# Sequence variants of a minibinder against a DUF3293 domain-containing protein

The target is a DUF3293 domain-containing protein from *Nitrosomonas*, possibly one domain of a longer sequence. The binder is an 83-residue minibinder.

Target sequence: MTLSLISKNLIASYLSTYYQVGIGPDAISLRIDQHSKPLTKLLATLRQSCAAIMSAYNPCSRLASNEANLAAHELLRSYLNHHSYSTIESLNVDPSGKWPPEKSFFVSGLDLNTARSIGQKFNQNAIVWIENEAIPHLVLLR

Starting design: MSRRRRRRRRRRRRRGSGSTDEALEELEARADEFFDELDEIPDEEFSGDWGEASDAQAKPATLYQQALDLMEKMMKLEEEAAQ

Predicted structure:
Amino acid sequence: MTLSLISKNLIASYLSTYYQVGIGPDAISLRIDQHSKPLTKLLATLRQSCAAIMSAYNPCSRLASNEANLAAHELLRSYLNHHSYSTIESLNVDPSGKWPPEKSFFVSGLDLNTARSIGQKFNQNAIVWIENEAIPHLVLLR
Amino acid sequence: MSRRRRRRRRRRRRRGSGSTDEALEELEARADEFFDELDEIPDEEFSGDWGEASDAQAKPATLYQQALDLMEKMMKLEEEAAQ
């Protein structure tokens, strides 16, 4: 058994976060461990059985400048495009306001091991993993 | 069929000055090289917090910072071209 290096306060923040997938009035809002009918429909529309939500903001949960975070977001976009993964813009919102919103991507067409590897390459503590049951799960990378 | 790189990404060409288009194409090619290099690094090198100051000179941190700098240049050029 390997101990997680991620603090319980940080994990609690991930669990309370709203993951908003898409832009505008058709965006869907997801929560860890909560089934989502809109997510079921999204997966069906995409013809995908799994997906991940991942961000390049604030690597290792250290707050970075807005400029650095936007550049990291675009770097992740370019990396995902390089590998031909399908992406939808998303936004991670902390309802407590302790963390600024983080831009992220809903990514399909990859398996869990690949999603974990990408999250590690971008020095992230966690990703969100989604399978056919349309219940987002928190996956710790440490 | 060979599994040579395939243009699986649509490339949008914006016809401003030719030098701006060439600069963006060059930066995109360098980004692809960085991504290929990132993929060659074993996952074990990315375990833990590889961005800590004590490991800032390690290959993952150096390569990531170079890619980030490159991305900032591309973003600035795209912003200037849109004005």

The target site combines a greasy helical patch (A68, L70, A71, A72, L75) with polar helix residues (E74, S78, Y79, H82, H83). Beside these lie S117, Q120, K121 and F122, and loops containing C60, S61, R62, N123 to N125, L141 and R142.

The starting design meets this surface with three elements. In its helix 1, F35 lies against L75, S78, Y79 and H82, while D32, D36 and D39 hydrogen-bond to the histidines, D39 also reaching Y79. In its loop, D43 pairs with K121, D49 with R62, and W50 covers K121 to N123. In its helix 3, Y64, A67, L68, M71 and M75 cover the greasy patch.

Every effect on binding described here comes from a structure prediction model's assessment of the interface; structures and outcomes alike are computed, not measured. Each variant is built on the incumbent, the best design so far, and replaces it only if predicted to bind better.

## 1. D39N, D49F and L68R

Benchmarked against the incumbent, the D39N, D49F, L68R variant ranks far lower for predicted binding, and the incumbent stays. D39 bonds to Y79 and H83, D49 pairs with R62 and bonds to N123, and L68 sits on A71, A72 and L75. The model finds no reliable placement for the variant, so its new contacts cannot be read. Two acidic residues are lost and a charge enters a greasy contact, which plausibly hurts, but the shares are inseparable.

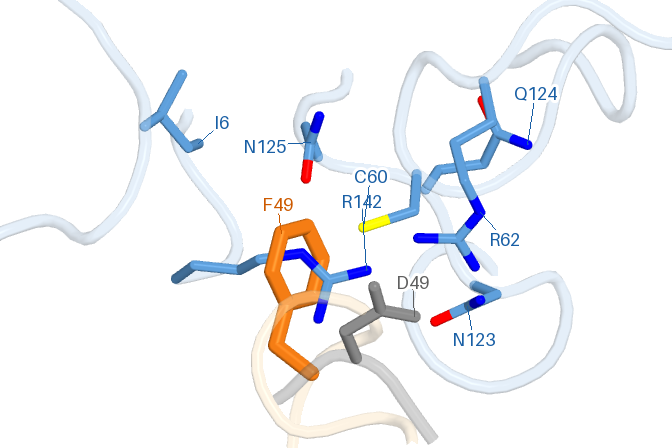
Close-up of D49F, laid onto the earlier design's pose, with the old side chain gray, the new one orange and target residues, including C60, R62 and N123, blue. Throughout, dashed lines are the polar contacts of just the one model drawn; the text follows the consensus of the predictions, so the two can differ.

## 2. D43M and K73R

Variant D43M, K73R behaves as a binder roughly equivalent to the incumbent in the prediction, so it is not carried forward. In the loop, D43 bonds to S117 and forms a salt bridge with K121; M43 instead lies against S117 and Q120. K73, on helix 3, has no steady target contact, nor does R73. D39 gains a salt bridge with K121, which may offset the charge pairing lost at position 43.

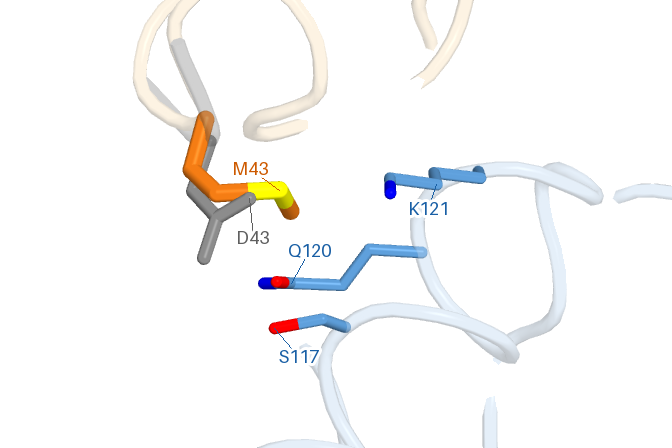
Close-up of D43M beside target residues S117, Q120 and K121.

## 3. W50P and G51D

There is reason to expect that W50P together with G51D makes binding to the target much weaker; the incumbent is retained. W50 spreads over K121, F122 and N123 and bonds to Q120 and N123, whereas neighboring G51 only grazes R62 and N123. The variant has no dependable modelled pose. Proline lacks the indole's broad aromatic surface, a likely part of the loss, though G51D may contribute.

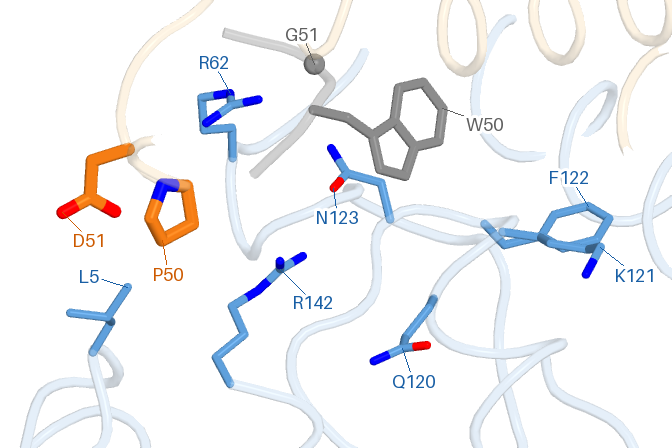
Close-up of W50P and G51D, laid onto the earlier design's pose, near target residues R62, Q120, K121 and N123.

## 4. F35Y, D43N and M71N

Benchmarked against the incumbent, the F35Y, D43N, M71N variant ranks far lower for predicted binding and is set aside. F35 nestles among L75, S78, Y79 and H82, D43 engages S117 and K121, and M71 covers E74 and L75. No credible pose emerges to show what replaces these contacts. The mutations add polarity at two greasy positions and remove a charge facing K121, a plausible but undivided explanation.

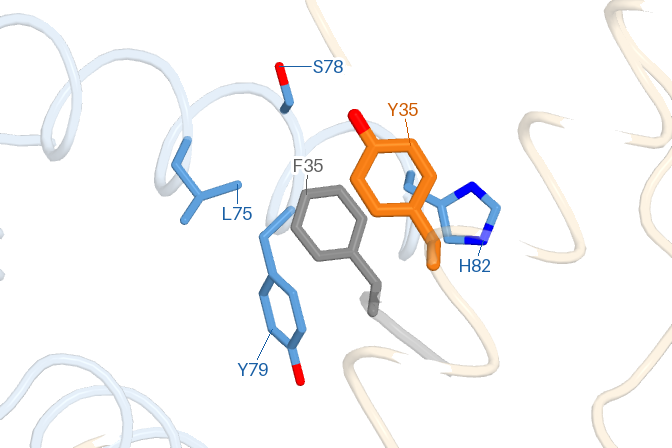
Close-up of F35Y with target residues L75, S78, Y79 and H82.

## 5. D55W and A61Q

Variant D55W, A61Q behaves as a compromised binder in the prediction, and the incumbent remains in place. D55 on helix 2 and A61 on helix 3 have no steady contact with the target, and neither do W55 and Q61. The contacts therefore leave the decline unexplained.

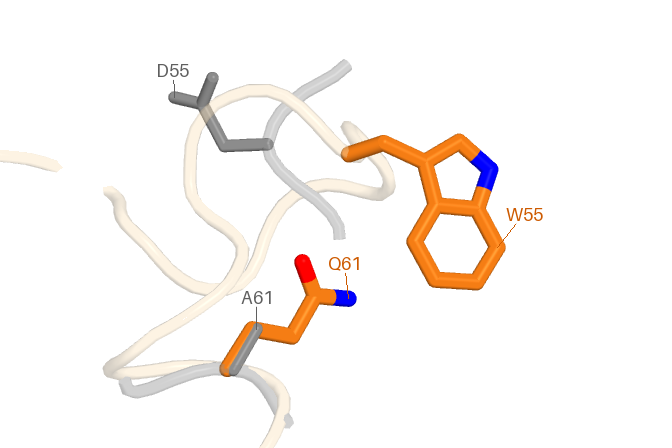
Close-up of D55W and A61Q, with the old binder laid onto the new pose and no target residue close enough to be drawn.

## 6. A31Q and S47L

There is reason to expect that A31Q together with S47L makes binding to the target stronger, and this variant becomes the incumbent. Position 31, on helix 1, has no steady target contact before or after. In the loop, S47 is equally idle, but L47 rests against Q120. The larger side chain's added contact is a plausible source of the gain, although A31Q is not tested separately.

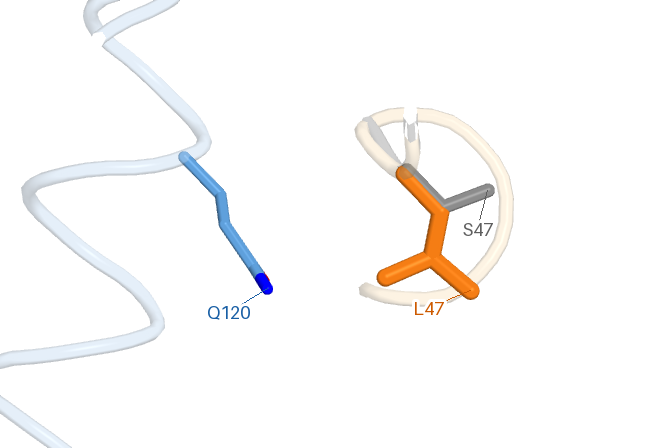
Close-up of S47L beside target residue Q120.

## 7. L38F and G48M

Benchmarked against the new incumbent, the L38F, G48M variant ranks lower for predicted binding and is not adopted. L38, on helix 1, only grazes K121, while F38 lies against both Y79 and K121. In the loop, G48 makes a backbone hydrogen bond to R142, and M48 has no steady contact. Losing that bond may outweigh the extra aromatic contact, but the two mutations are not separated.

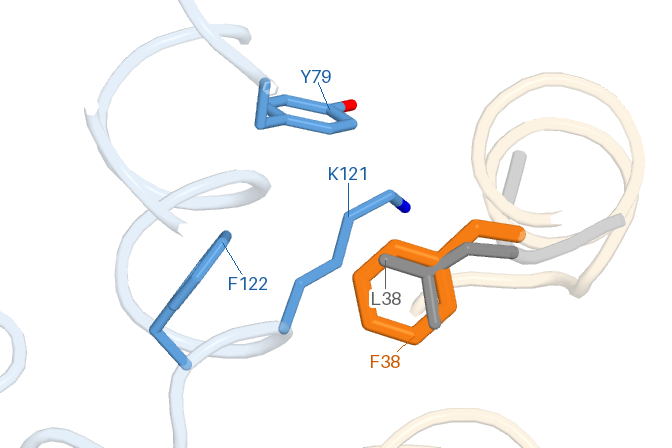
Close-up of L38F with target residues Y79, K121 and F122.

## 8. D39R and E72K

Variant D39R, E72K behaves as a severely compromised binder in the prediction, leaving the incumbent unchanged. The binder takes up a different pose. D39 loses its bonds to Y79 and H83, and R39 bonds to N123 instead; on helix 3, E72 touches A71 but K72 makes no steady contact. Both mutations reverse a charge, which probably disfavors the original arrangement.

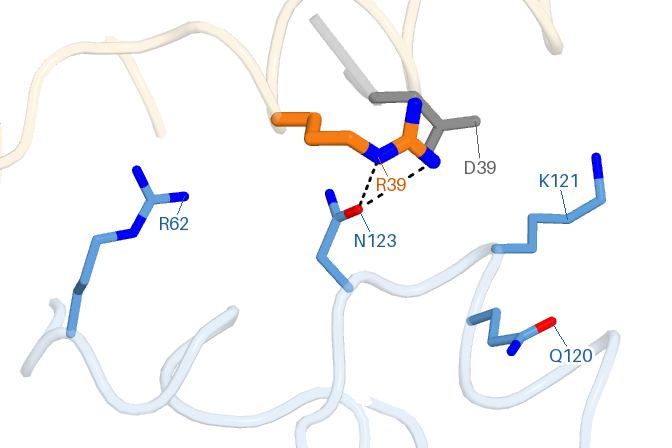
Close-up of D39R, with the old binder laid onto the new pose, near target residues R62, Q120, K121 and N123.

## 9. D39L and W50Q

There is reason to expect that D39L together with W50Q makes binding to the target much weaker, so the incumbent holds. D39 bonds to Y79 and H83, and W50 now lies mainly against N123. The model gives no trustworthy pose for the variant. Leucine cannot hydrogen-bond through its side chain, and glutamine lacks tryptophan's aromatic surface; either change could contribute.

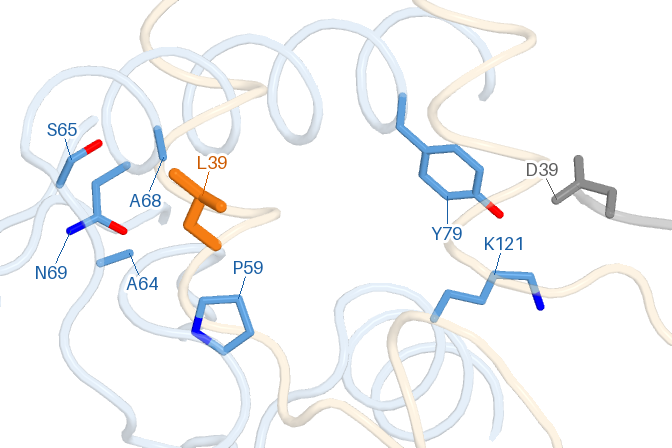
Close-up of D39L, laid onto the earlier design's pose, with target residues including A68, Y79 and K121.

## 10. D39N, E52D and L68M

Benchmarked against the incumbent, the D39N, E52D, L68M variant ranks far lower for predicted binding and is dropped. The pose shifts. N39 leaves Y79 and H83 for R62, N123 and R142; D52, in the loop, gains a backbone bond to S65 and touches E67, where E52 has no steady contact. M68 keeps L75 but exchanges A71 and A72 for F122. Removing the charge at position 39 may help destabilize the original pose, though three mutations act together.

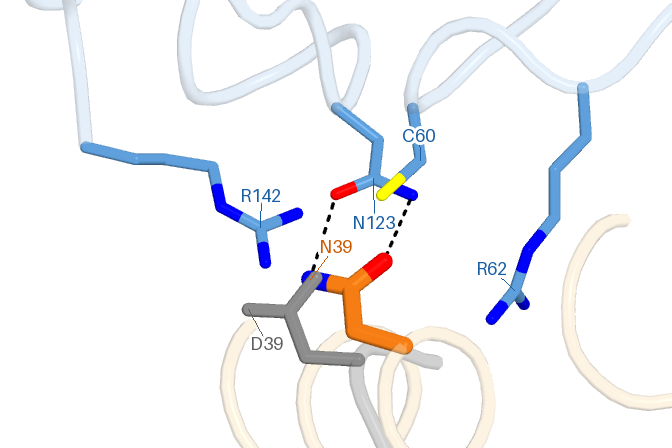
Close-up of D39N, with the old binder laid onto the new pose, near target residues C60, R62, N123 and R142.

## 11. F46L and M75W

Variant F46L, M75W behaves as a severely compromised binder in the prediction, and the incumbent is kept. L46 preserves the loop contacts with Q120 and K121. On helix 3, M75 touches A71 and E74, while W75 touches L70 and A71. Elsewhere, E52 gains a salt bridge with R62 and D43 loses its own with K121. That loss may contribute, but the contacts do not account for so large a drop.

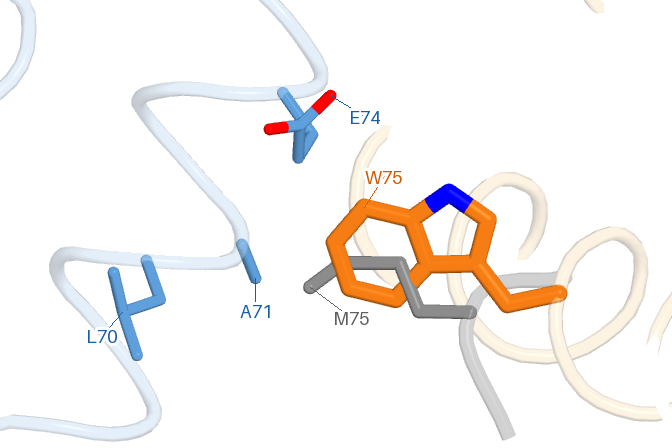
Close-up of M75W with target residues L70, A71 and E74.

## 12. Q31R and F35W

There is reason to expect that Q31R together with F35W makes binding to the target much weaker; the incumbent survives. W35 keeps all of F35's neighbors and adds a hydrogen bond to S78, which R31 also bonds, whereas Q31 has no steady contact. D32 loses its bond to H82. The bulkier aromatic may fit this spot poorly, but the listed contacts alone do not explain the size of the fall.

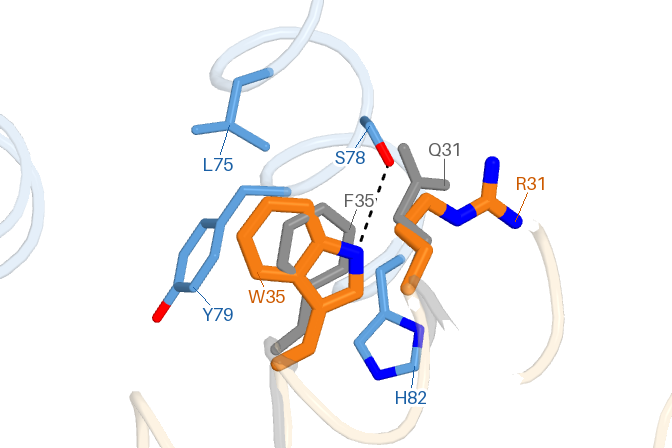
Close-up of F35W and Q31R with target residues L75, S78, Y79 and H82.

## 13. F46Y and G51E

Benchmarked against the incumbent, the F46Y, G51E variant ranks about equally for predicted binding and does not replace it. Y46 still lies against Q120 and K121, so the aromatic contact survives the added hydroxyl. G51 only grazes R62, while E51 contacts it more fully. The opposite charges might be expected to help, yet no clear gain is predicted.

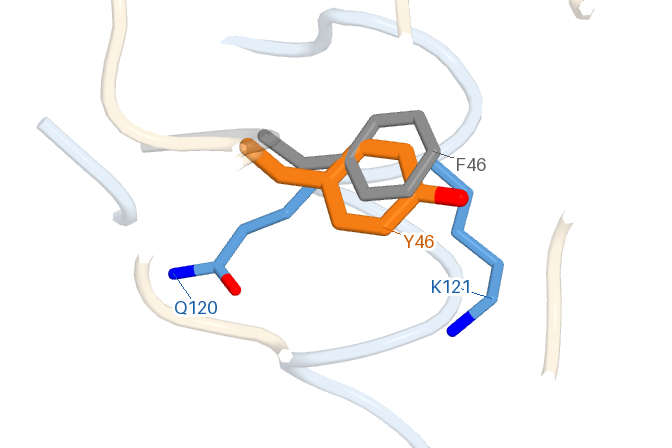
Close-up of F46Y beside target residues Q120 and K121.

## 14. E45L, D55W and A61Q

Variant E45L, D55W, A61Q behaves as an improved binder in the prediction and becomes the incumbent. L45, like E45, has no steady target contact. W55 now covers C60 and N123, and Q61 bonds to N123, where D55 and A61 do nothing steady. W50 also gains C60, N125 and a backbone bond to R62, while F46 loses Q120. The added aromatic and polar contacts plausibly help. The same pair at 55 and 61 fares worse in the starting design, so its value appears to depend on context: E45L, the earlier A31Q and S47L, or both.

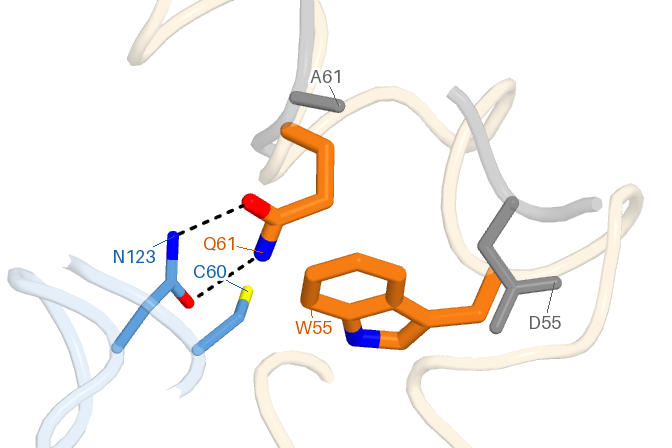
Close-up of D55W and A61Q with target residues C60 and N123.

## 15. F35N, D43Q and L68F

There is reason to expect that F35N, D43Q and L68F together make binding to the target much weaker, and the incumbent stands. F35 covers L75, S78, Y79 and H82; D43 engages S117 and K121; L68 sits on A71, A72 and L75. The variant yields no pose reliable enough to compare. A polar residue in place of F35, a lost charge at 43 and a bulkier ring at 68 are all possible causes.

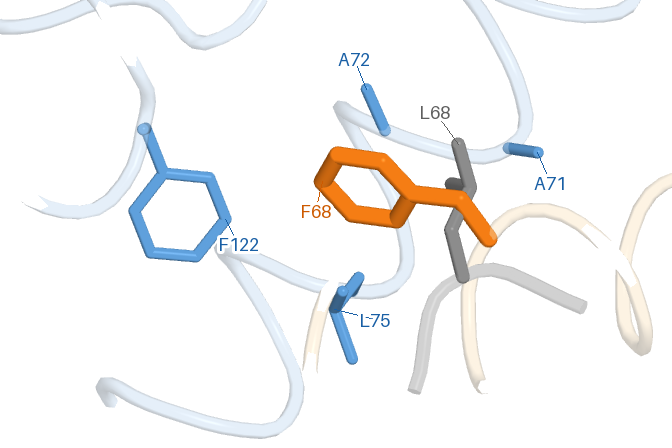
Close-up of L68F with target residues A71, A72, L75 and F122.

## 16. D43M and L68V

Benchmarked against the incumbent, the D43M, L68V variant ranks far lower for predicted binding and is not kept. M43 trades the K121 salt bridge for contact with S117 and Q120, while L38 and D39 gain contacts with K121. V68 merely grazes A71 and L75 and loses A72. Since D43M is roughly neutral alongside K73R in the starting design, the smaller side chain at 68 is the likelier problem, though the background differs.

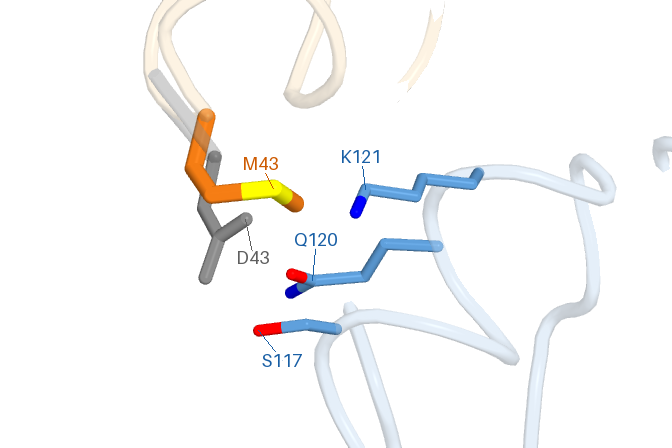
Close-up of D43M with target residues S117, Q120 and K121.

## 17. G51L and Y64N

Variant G51L, Y64N behaves as a severely compromised binder in the prediction, so the incumbent is final. On helix 3, Y64 covers L75 and F122; N64 instead bonds to the backbone of K121. L51 has no steady contact. F46 regains Q120, but G48 loses its backbone bond to R142, and W50 loses C60 and its backbone bond to R62. Losing the aromatic surface at 64 plausibly matters, with G51L a possible contributor.

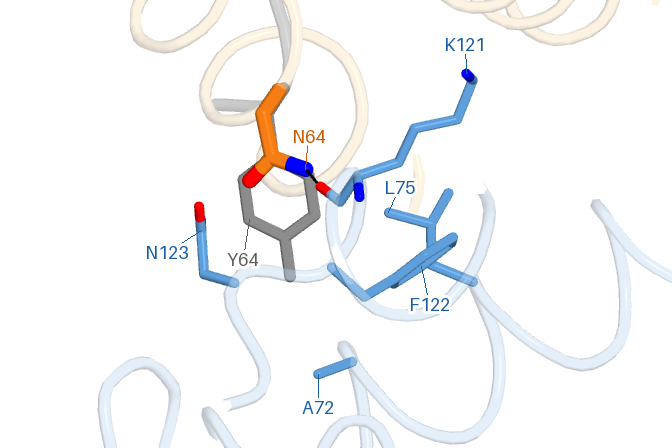
Close-up of Y64N with target residues L75, K121, F122 and N123.

## The final design

The best design is therefore the one from variant 14. It carries A31Q, E45L, S47L, D55W and A61Q, and is predicted to bind better than the starting design.

Final design: MSRRRRRRRRRRRRRGSGSTDEALEELEARQDEFFDELDEIPDELFLGDWGEASWAQAKPQTLYQQALDLMEKMMKLEEEAAQ

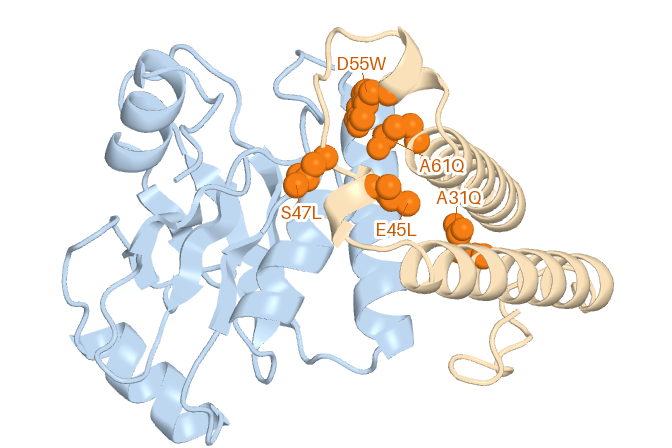
The whole final complex, with the target pale blue, the binder pale orange and the side chains that differ from the start shown as orange spheres.

## What this target wants from a binder

The predictions favor a greasy helical face against A71, A72 and L75. Leucine at 68 is the safest choice: arginine, methionine, phenylalanine and valine all appear in much weaker variants, though always with other mutations. Phenylalanine at 35 and tyrosine at 64 supply aromatic surface, and every replacement tried there coincides with a large predicted loss.

Aspartate at 39 suits Y79 and H83; asparagine, arginine and leucine all accompany severe declines. Position 43 is more forgiving, since methionine can be neutral despite losing the salt bridge with K121. At 46, tyrosine is tolerated, while leucine is tested only beside M75W and remains unresolved.

Around the target's loops, the predictions favor keeping tryptophan at 50 and, more tentatively, glycine at 48, whose backbone bonds to R142. Leucine at 47 and the pair W55 and Q61 offer useful extra contacts, but the pair helps only in the later background. The main things to avoid are charge or altered bulk at 68, loss of the acid at 39, and loss of aromatic surface at 35, 50 or 64. Because most mutations are tested in combination, these remain predicted preferences, and whether any design truly binds is unknown.